# Minibinder mutations against a PilZ domain-containing protein

The target was a PilZ domain-containing protein from unclassified Candidatus Omnitrophota.

Target sequence: MVWNGMDRRKFPRANYKCFVTIRRKDGIQTFTTQTENIGAGGICVILPERLDIFSNTDLIITLIDGGPPLKSAGSVVWTVKSSDPKKAKVNYYDTGIEFVDLTKQQAELIEKIVKDLIALENGK

Starting binder sequence: SEKEIDEFLDKVSKAYKSILEERDEDKEKAKSELRRLLKKLEAYGDSEEVNFYIRRIRRMLKELQ

Here is the predicted structure of the unmutated complex.
């Protein structure tokens, strides 16, 4: 069963920059970057290369500075090329990756962080 | 062709992202586009790669019902 973990109605997302390492399961290549947003269902990142839709990844995410990394399998659910006219010579790909294999504890941790961050955004 | 499949997958990505980001007007148009793309892929015949994409897009549509 495919889980729609990236659906923002079910899994709110905070515009929060976590360090993430993304490893392609079909190769040895990795990307280390920061998330554009994160929710309990998955992450959005901007990458300099296109990952194939439906491909599988391994994710290592640092949710809390200095804390233990969160490790999860991921599935690419979209990849959309940026069309920024000012950056026409550089390819950037808005990439949605859903978590496939979160434990209940991991999901609850992300939900707490995201809830707190959204509350801070709304209170200001 | 490989180029045609890439173009289909770009359209699938855009449609699916639009649905999941809760843009009401874009959501219904995106669902229609996703169904249209699926129908076109089903007409291309029986390759392992195309069948994989057909199965994944069918599951996307079922989960969005």
């Amino acid at each position: 069963m495919v889980w729609n973990g990236m659906d923002r109605r079910k899994f709110p997302r905070a515009n929060y920059k976590c360090f993430v390492t993304i490893r392609r399961k079909d190769g040895i290549q990795t990307f280390t970057t920061q998330t554009e947003n994160i929710g309990a269902g998955g992450i959005c990142v901007i990458l300099p290369e296109r990952l194939d839709i439906f491909s599988n990844t391994d994710l290592i995410i640092t949710l809390i500075d200095g804390g233990p990394p969160l490790k999860s399998a991921g599935s690419v659910v979209w990849t959309v090329k940026s069309s920024d006219p000012k950056k026409a010579k550089v390819n950037y790909y808005d990439t949605g990756i859903e978590f496939v294999d979160l434990t209940k504890q991991q999901a609850e941790l992300i939900e707490k962080i995201v809830k707190d961050l959204i509350a801070l955004e709304n209170g200001k | 062709s490989e180029k045609e499949i890439d173009e289909f997958l770009d359209k699938v990505s855009k449609a699916y992202k639009s649905i999941l980001e809760e843009r009401d007007e874009d959501k219904e148009k995106a669902k229609s586009e996703l169904r249209r793309l699926l129908k076109k892929l089903e007409a291309y015949g029986d390759s392992e790669e195309v069948n994989f994409y057909i199965r994944r897009i069918r599951r996307m549509l079922k989960e969005l019902q």

Every structure and binding outcome here was predicted by computation, not measured.

## 1. S13F+K17M+E22Y+R59V

Relative to the starting template, S13F+K17M+E22Y+R59V was predicted to bind far worse. No reliable pose emerged. In binder helix 1, Ser13 had hydrogen-bonded to the target's Thr79 backbone and Lys17 had paired with target Asp94. Loop residue Glu22 had paired with target Arg9, and Arg59 in helix 3 had touched target Val2. The replacements could form neither salt bridge.

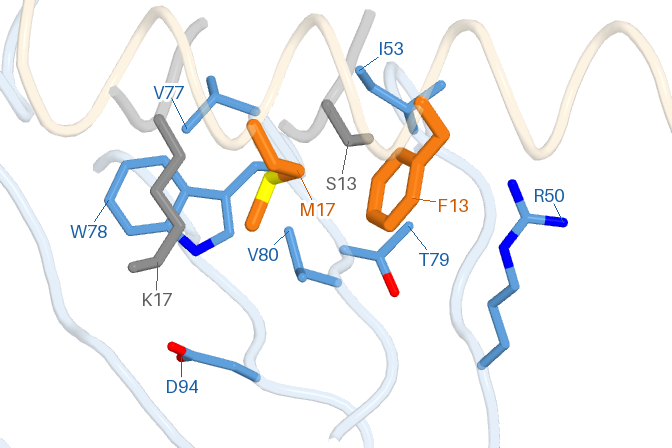
S13F and K17M on the earlier pose near target Trp78, Thr79 and Asp94, with old side chains gray, new ones orange and target residues blue. These views use one predicted model apiece and draw its polar contacts as dashes; the text goes by what most predictions agree on, which may be fewer bonds.

## 2. R56N+E63K

The R56N+E63K variant was expected to bind more tightly than the template, and replaced it. In helix 3, Asn56 lay against target Phe54 as arginine had. Glu63 had touched target Val2, whereas Lys63 formed a salt bridge with target Glu98, a plausible benefit of reversing the charge. The pose shifted, and binder Tyr16 also hydrogen-bonded to that glutamate.

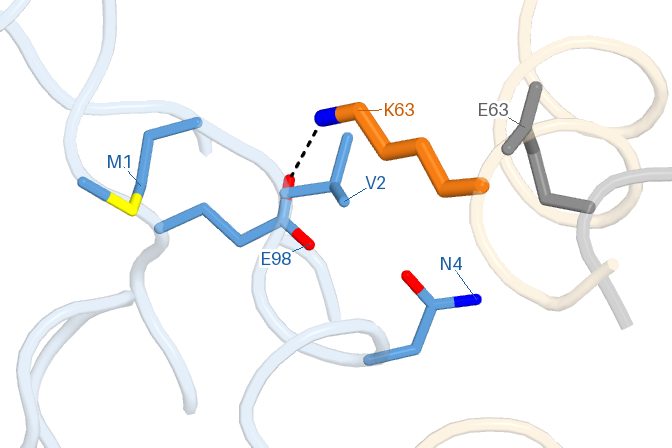
E63K beside target Val2 and Glu98.

## 3. L9P+K14P+K17Q+L20I

With L9P+K14P+K17Q+L20I, predicted binding deteriorated sharply. Binder Leu9, Lys14 and Leu20 had covered target Ile53, Val80 and Trp78, respectively. The variant had no dependable pose. Its prolines may have disrupted helix 1, while Gln17 lacked the charge to pair with target Asp94.

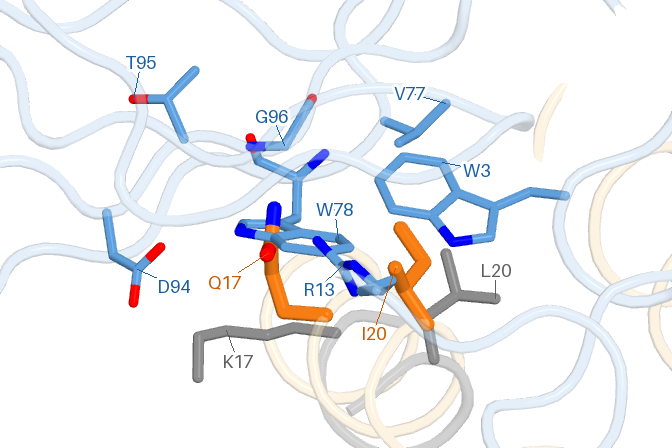
K17Q and L20I on the earlier pose near target Trp78 and Asp94.

## 4. K27R+L37A+L64V+Q65N

Relative to the template, K27R+L37A+L64V+Q65N was predicted to bind better, and it was carried forward. In a shifted pose, Val64 at the end of helix 3 packed against target Phe11, and the Asn65 backbone hydrogen-bonded to target Lys10. Neither position had held a steady contact before, so the binder may have gained an anchor. In helix 2, Arg27 also met target Lys10 despite their like charges, while position 37 stayed off the interface.

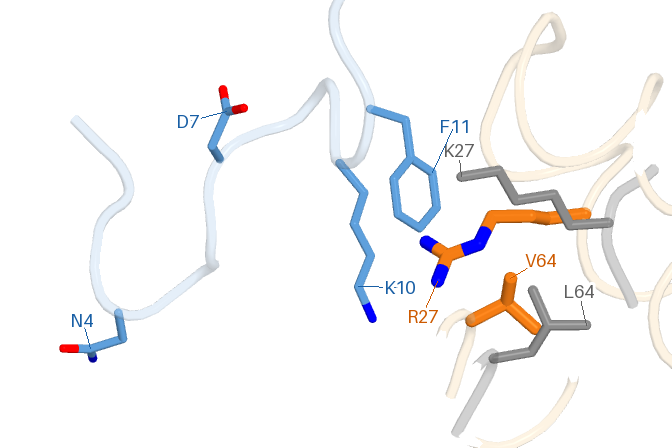
K27R and L64V near target Lys10 and Phe11.

## 5. L9I+R27E+M60V

The L9I+R27E+M60V variant was expected to bind much less tightly than the template. Binder Ile9 still met target Ile53, and Glu27 gained a salt bridge to target Lys10. However, Met60 in helix 3 had spanned target Phe54 and Val77, and the shorter valine only grazed Phe54. Lost packing may have outweighed the new charge pair.

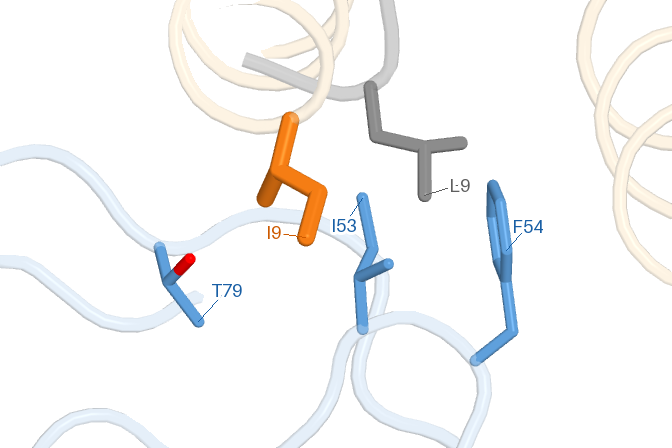
L9I near target Ile53 and Phe54.

## 6. S32R+M60Q

With S32R+M60Q, predicted binding declined. Position 32 in helix 2 had no steady contact either way. Binder Gln60 left target Phe54 and Val77 to hydrogen-bond with target Asn4, and the pose shifted. A polar amide probably suited that hydrophobic patch less than methionine did.

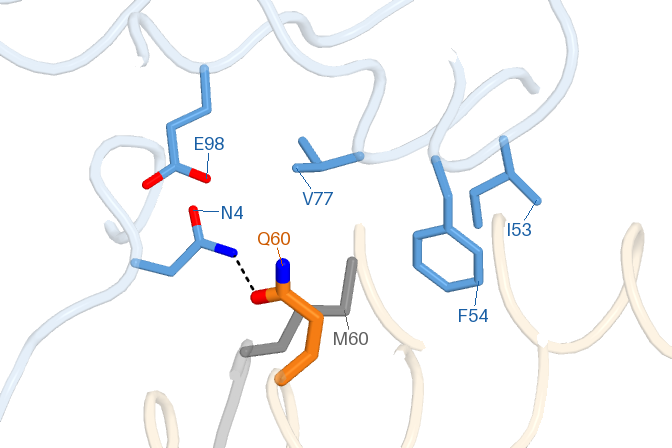
M60Q near target Asn4, Phe54 and Val77.

## 7. Y16R+R23Y

Relative to the template, Y16R+R23Y was predicted to bind far worse. No convincing pose was found. Tyr16 in helix 1 had rested on target Val77 and hydrogen-bonded to target Glu98, whereas loop residue Arg23 had only brushed target Arg9. Arginine may have replaced the tyrosine's packing poorly.

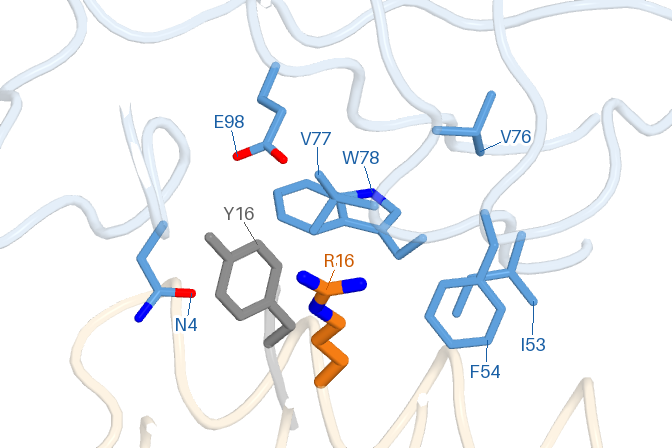
Y16R near target Val77 and Glu98.

## 8. L9M+R27K+F52H

The L9M+R27K+F52H variant was expected to bind much more weakly than the template. Binder Met9 and Lys27 lost hold of target Ile53 and Lys10, respectively. In helix 3, His52 gave up phenylalanine's contact with target Phe54 and hydrogen-bonded to target Asp52. The pose shifted, and the new bond apparently did not repay the lost packing.

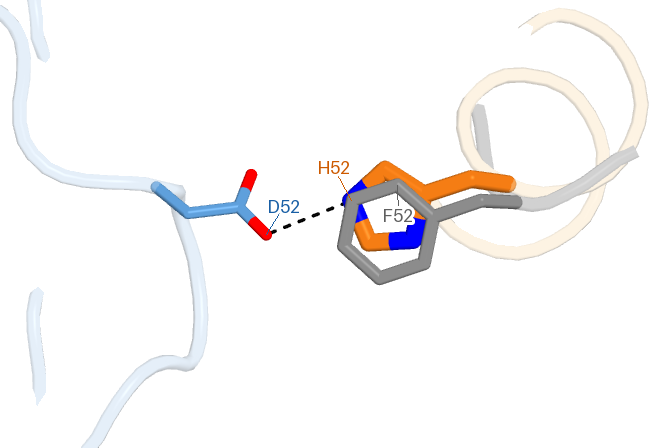
F52H beside target Asp52, with the old binder laid onto the new pose.

## 9. Y16H+R27K

With Y16H+R27K, predicted binding fell steeply. Binder His16 still touched target Val77 and hydrogen-bonded to its backbone, but no longer reached target Glu98. Binder Lys27 sat near the like-charged target Arg9. In the shifted pose, binder Leu20 left target Phe11 and Met60 left target Val77, suggesting a poorer hydrophobic fit.

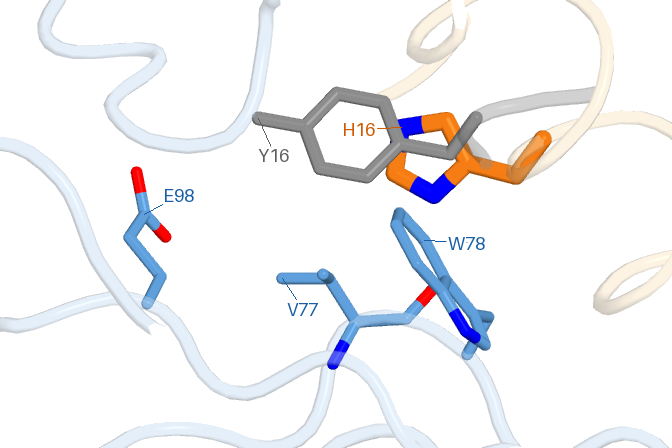
Y16H near target Val77 and Glu98.

## 10. R27P+M60Y

Relative to the template, R27P+M60Y was predicted to bind far worse. Binder Pro27 lost the contact with target Lys10. Binder Tyr60 kept methionine's partners, adding target Ile53 and a hydrogen bond to the target's Val77 backbone. Yet the pose moved, and binder Leu20 lost target Phe11. The larger ring, the proline or both may have disturbed the fit.

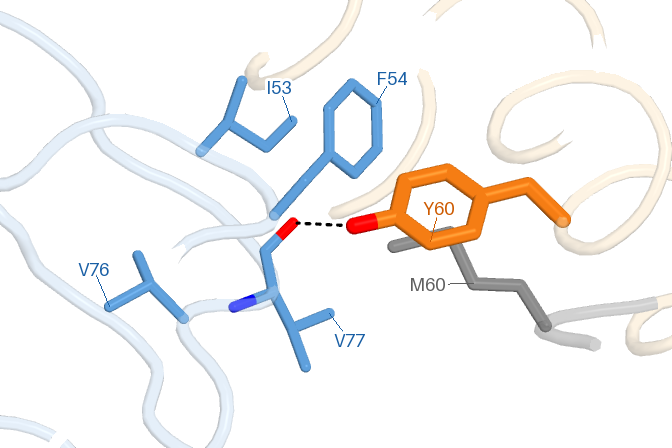
M60Y against target Ile53, Phe54 and Val77.

## 11. E7L+R23E+D24T

The E7L+R23E+D24T variant was expected to bind more tightly, and became the template. None of the new residues touched the target steadily, although loop residues Arg23 and Asp24 had skimmed target Arg9 and Arg8. Neighbouring Glu22 now packed on target Arg9 and hydrogen-bonded to the target's Lys10 backbone, while binder Tyr16 lost its bond to target Glu98. Any benefit seemed indirect, perhaps through a better-placed loop.

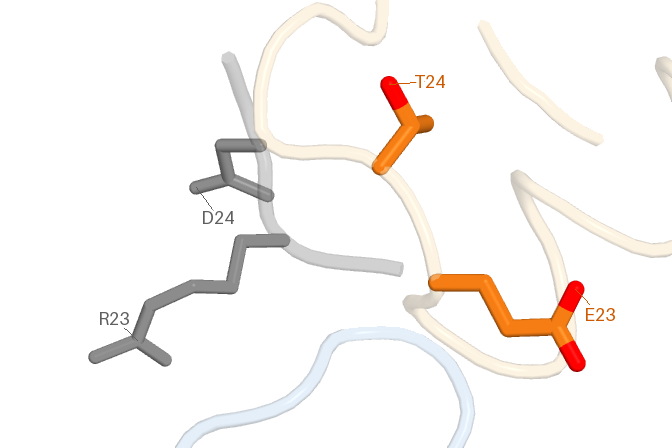
R23E and D24T, with the old binder laid onto the new pose and no target residue close enough to draw.

## 12. D10W+Y16M+K63N

With D10W+Y16M+K63N, predicted binding weakened. Position 10 in helix 1 remained marginal, and binder Met16 kept the contact with target Val77. Binder Asn63 traded lysine's contacts with target Glu98 and Phe11 for target Val2, Asn4 and Lys10. The pose shifted, and losing the salt bridge may have contributed to the decline.

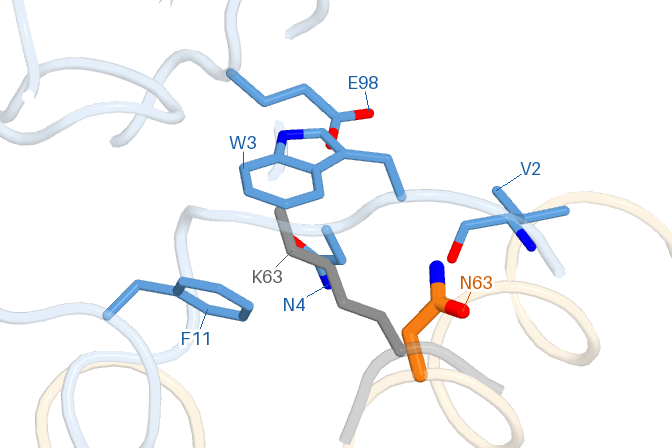
K63N near target Val2, Asn4, Phe11 and Glu98.

## 13. E21Q+F52D+I57A+R59G

Relative to the template, E21Q+F52D+I57A+R59G was predicted to bind far worse. In helix 1, Gln21 stayed on target Trp78 but switched its hydrogen bond from target Asn37 to the target's Met6 backbone. Binder Phe52 and Ile57 had both covered target Phe54, which aspartate missed and alanine scarcely reached. That loss was a likely cost, and Gly59, replacing a peripheral arginine, may have loosened helix 3.

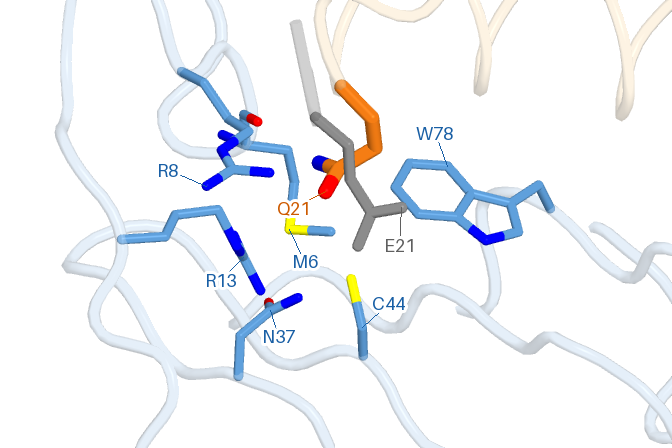
E21Q near target Met6, Asn37 and Trp78.

## 14. S13L+M60V

The S13L+M60V variant was expected to bind far less tightly than the template. It yielded no trustworthy pose. Binder Ser13 had fitted against target Trp78 and bonded to the target's Thr79 backbone. Leucine, like phenylalanine earlier, was bulkier and had no hydroxyl, while binder Val60 again offered less reach toward target Phe54 and Val77.

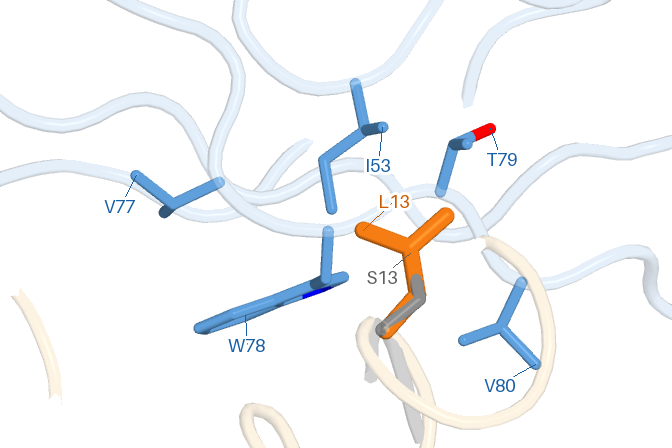
S13L on the earlier pose near target Trp78 and Thr79.

## 15. E33Q+M60S

With E33Q+M60S, predicted binding dropped. Position 33 in helix 2 remained off the interface. Binder Ser60 met target Trp3 in a shifted pose, abandoning target Phe54 and Val77. Serine was probably too small and polar to cover them.

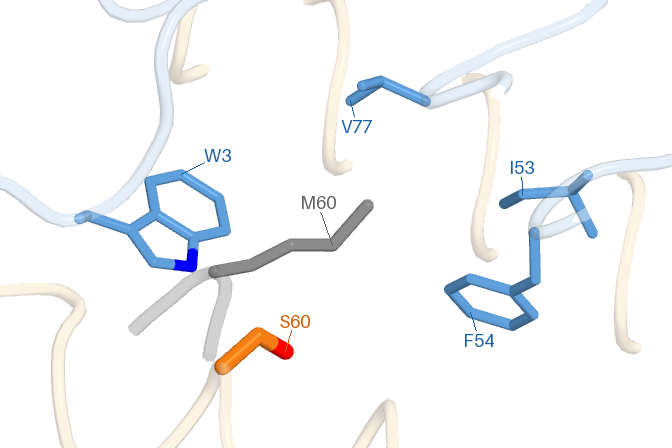
M60S near target Trp3, Phe54 and Val77.

## 16. K17P+Y53K+I57V

Relative to the template, K17P+Y53K+I57V was predicted to bind far worse. Its pose could not be placed with confidence. Proline removed the charge that binder Lys17 had offered target Asp94 and may have kinked helix 1. Binder Tyr53 and Ile57 had both pressed on target Phe54, which a charged lysine and a shorter valine probably suited less.

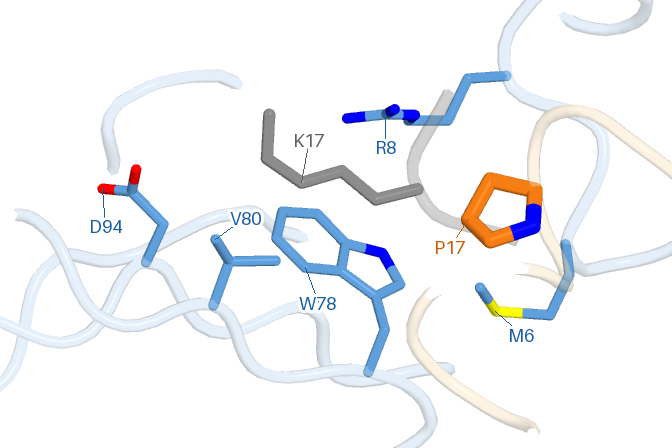
K17P on the earlier pose near target Trp78 and Asp94.

## 17. R27K+R59Q

The R27K+R59Q variant was expected to bind less tightly than the template. Both arginines had made only glancing contacts. Binder Lys27 approached the like-charged target Arg9, and Gln59 had no steady partner. The pose shifted, separating binder Leu20 from target Phe11 and binder Glu21 from target Asn37, but the local contacts did not explain why.

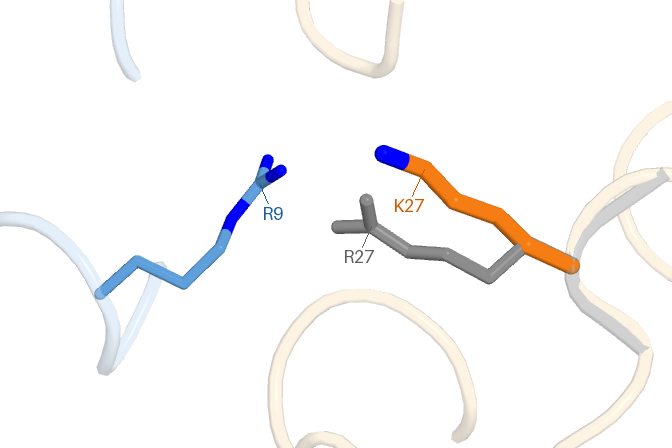
R27K near target Arg9, with the old binder laid onto the new pose.

## The best design

Design 11 was the best overall, with a confidently modelled interface and far better predicted binding than the start. It carried E7L+R23E+D24T+K27R+L37A+R56N+E63K+L64V+Q65N.

Final binder sequence: SEKEIDLFLDKVSKAYKSILEEETEDREKAKSELRRALKKLEAYGDSEEVNFYIRNIRRMLKKVN

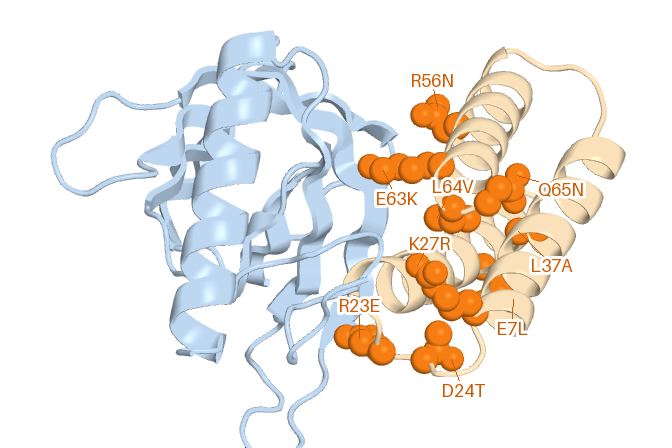
The final complex, with the target pale blue, the binder pale orange and side chains that differ from the start as orange spheres.

## What this target wants

Mutations always came in groups, so preferences at single positions remained inferences. Along helix 1, the predictions favored Leu9 on target Ile53, a small hydrogen-bonding Ser13 at target Trp78 and Thr79, aromatic Tyr16 on target Val77, and positive Lys17 opposite target Asp94. Binder Leu20 bridged target Phe11 and Trp78, while Glu21 and Glu22 hydrogen-bonded to target Asn37 and the target's Lys10 backbone.

In helix 3, they favored hydrophobic Phe52, Tyr53 and Ile57 around target Phe54, with flexible Met60 also reaching target Val77. Positive Lys63 suited target Glu98, and nonpolar Val64 suited target Phe11. In helix 2, every design that replaced Arg27 fared worse, for unclear reasons.

The predictions argued against helical prolines, bulk at binder position 13, losing the lysines at 17 or 63, and trading hydrophobic coverage of target Phe54 and Val77 for smaller or polar side chains.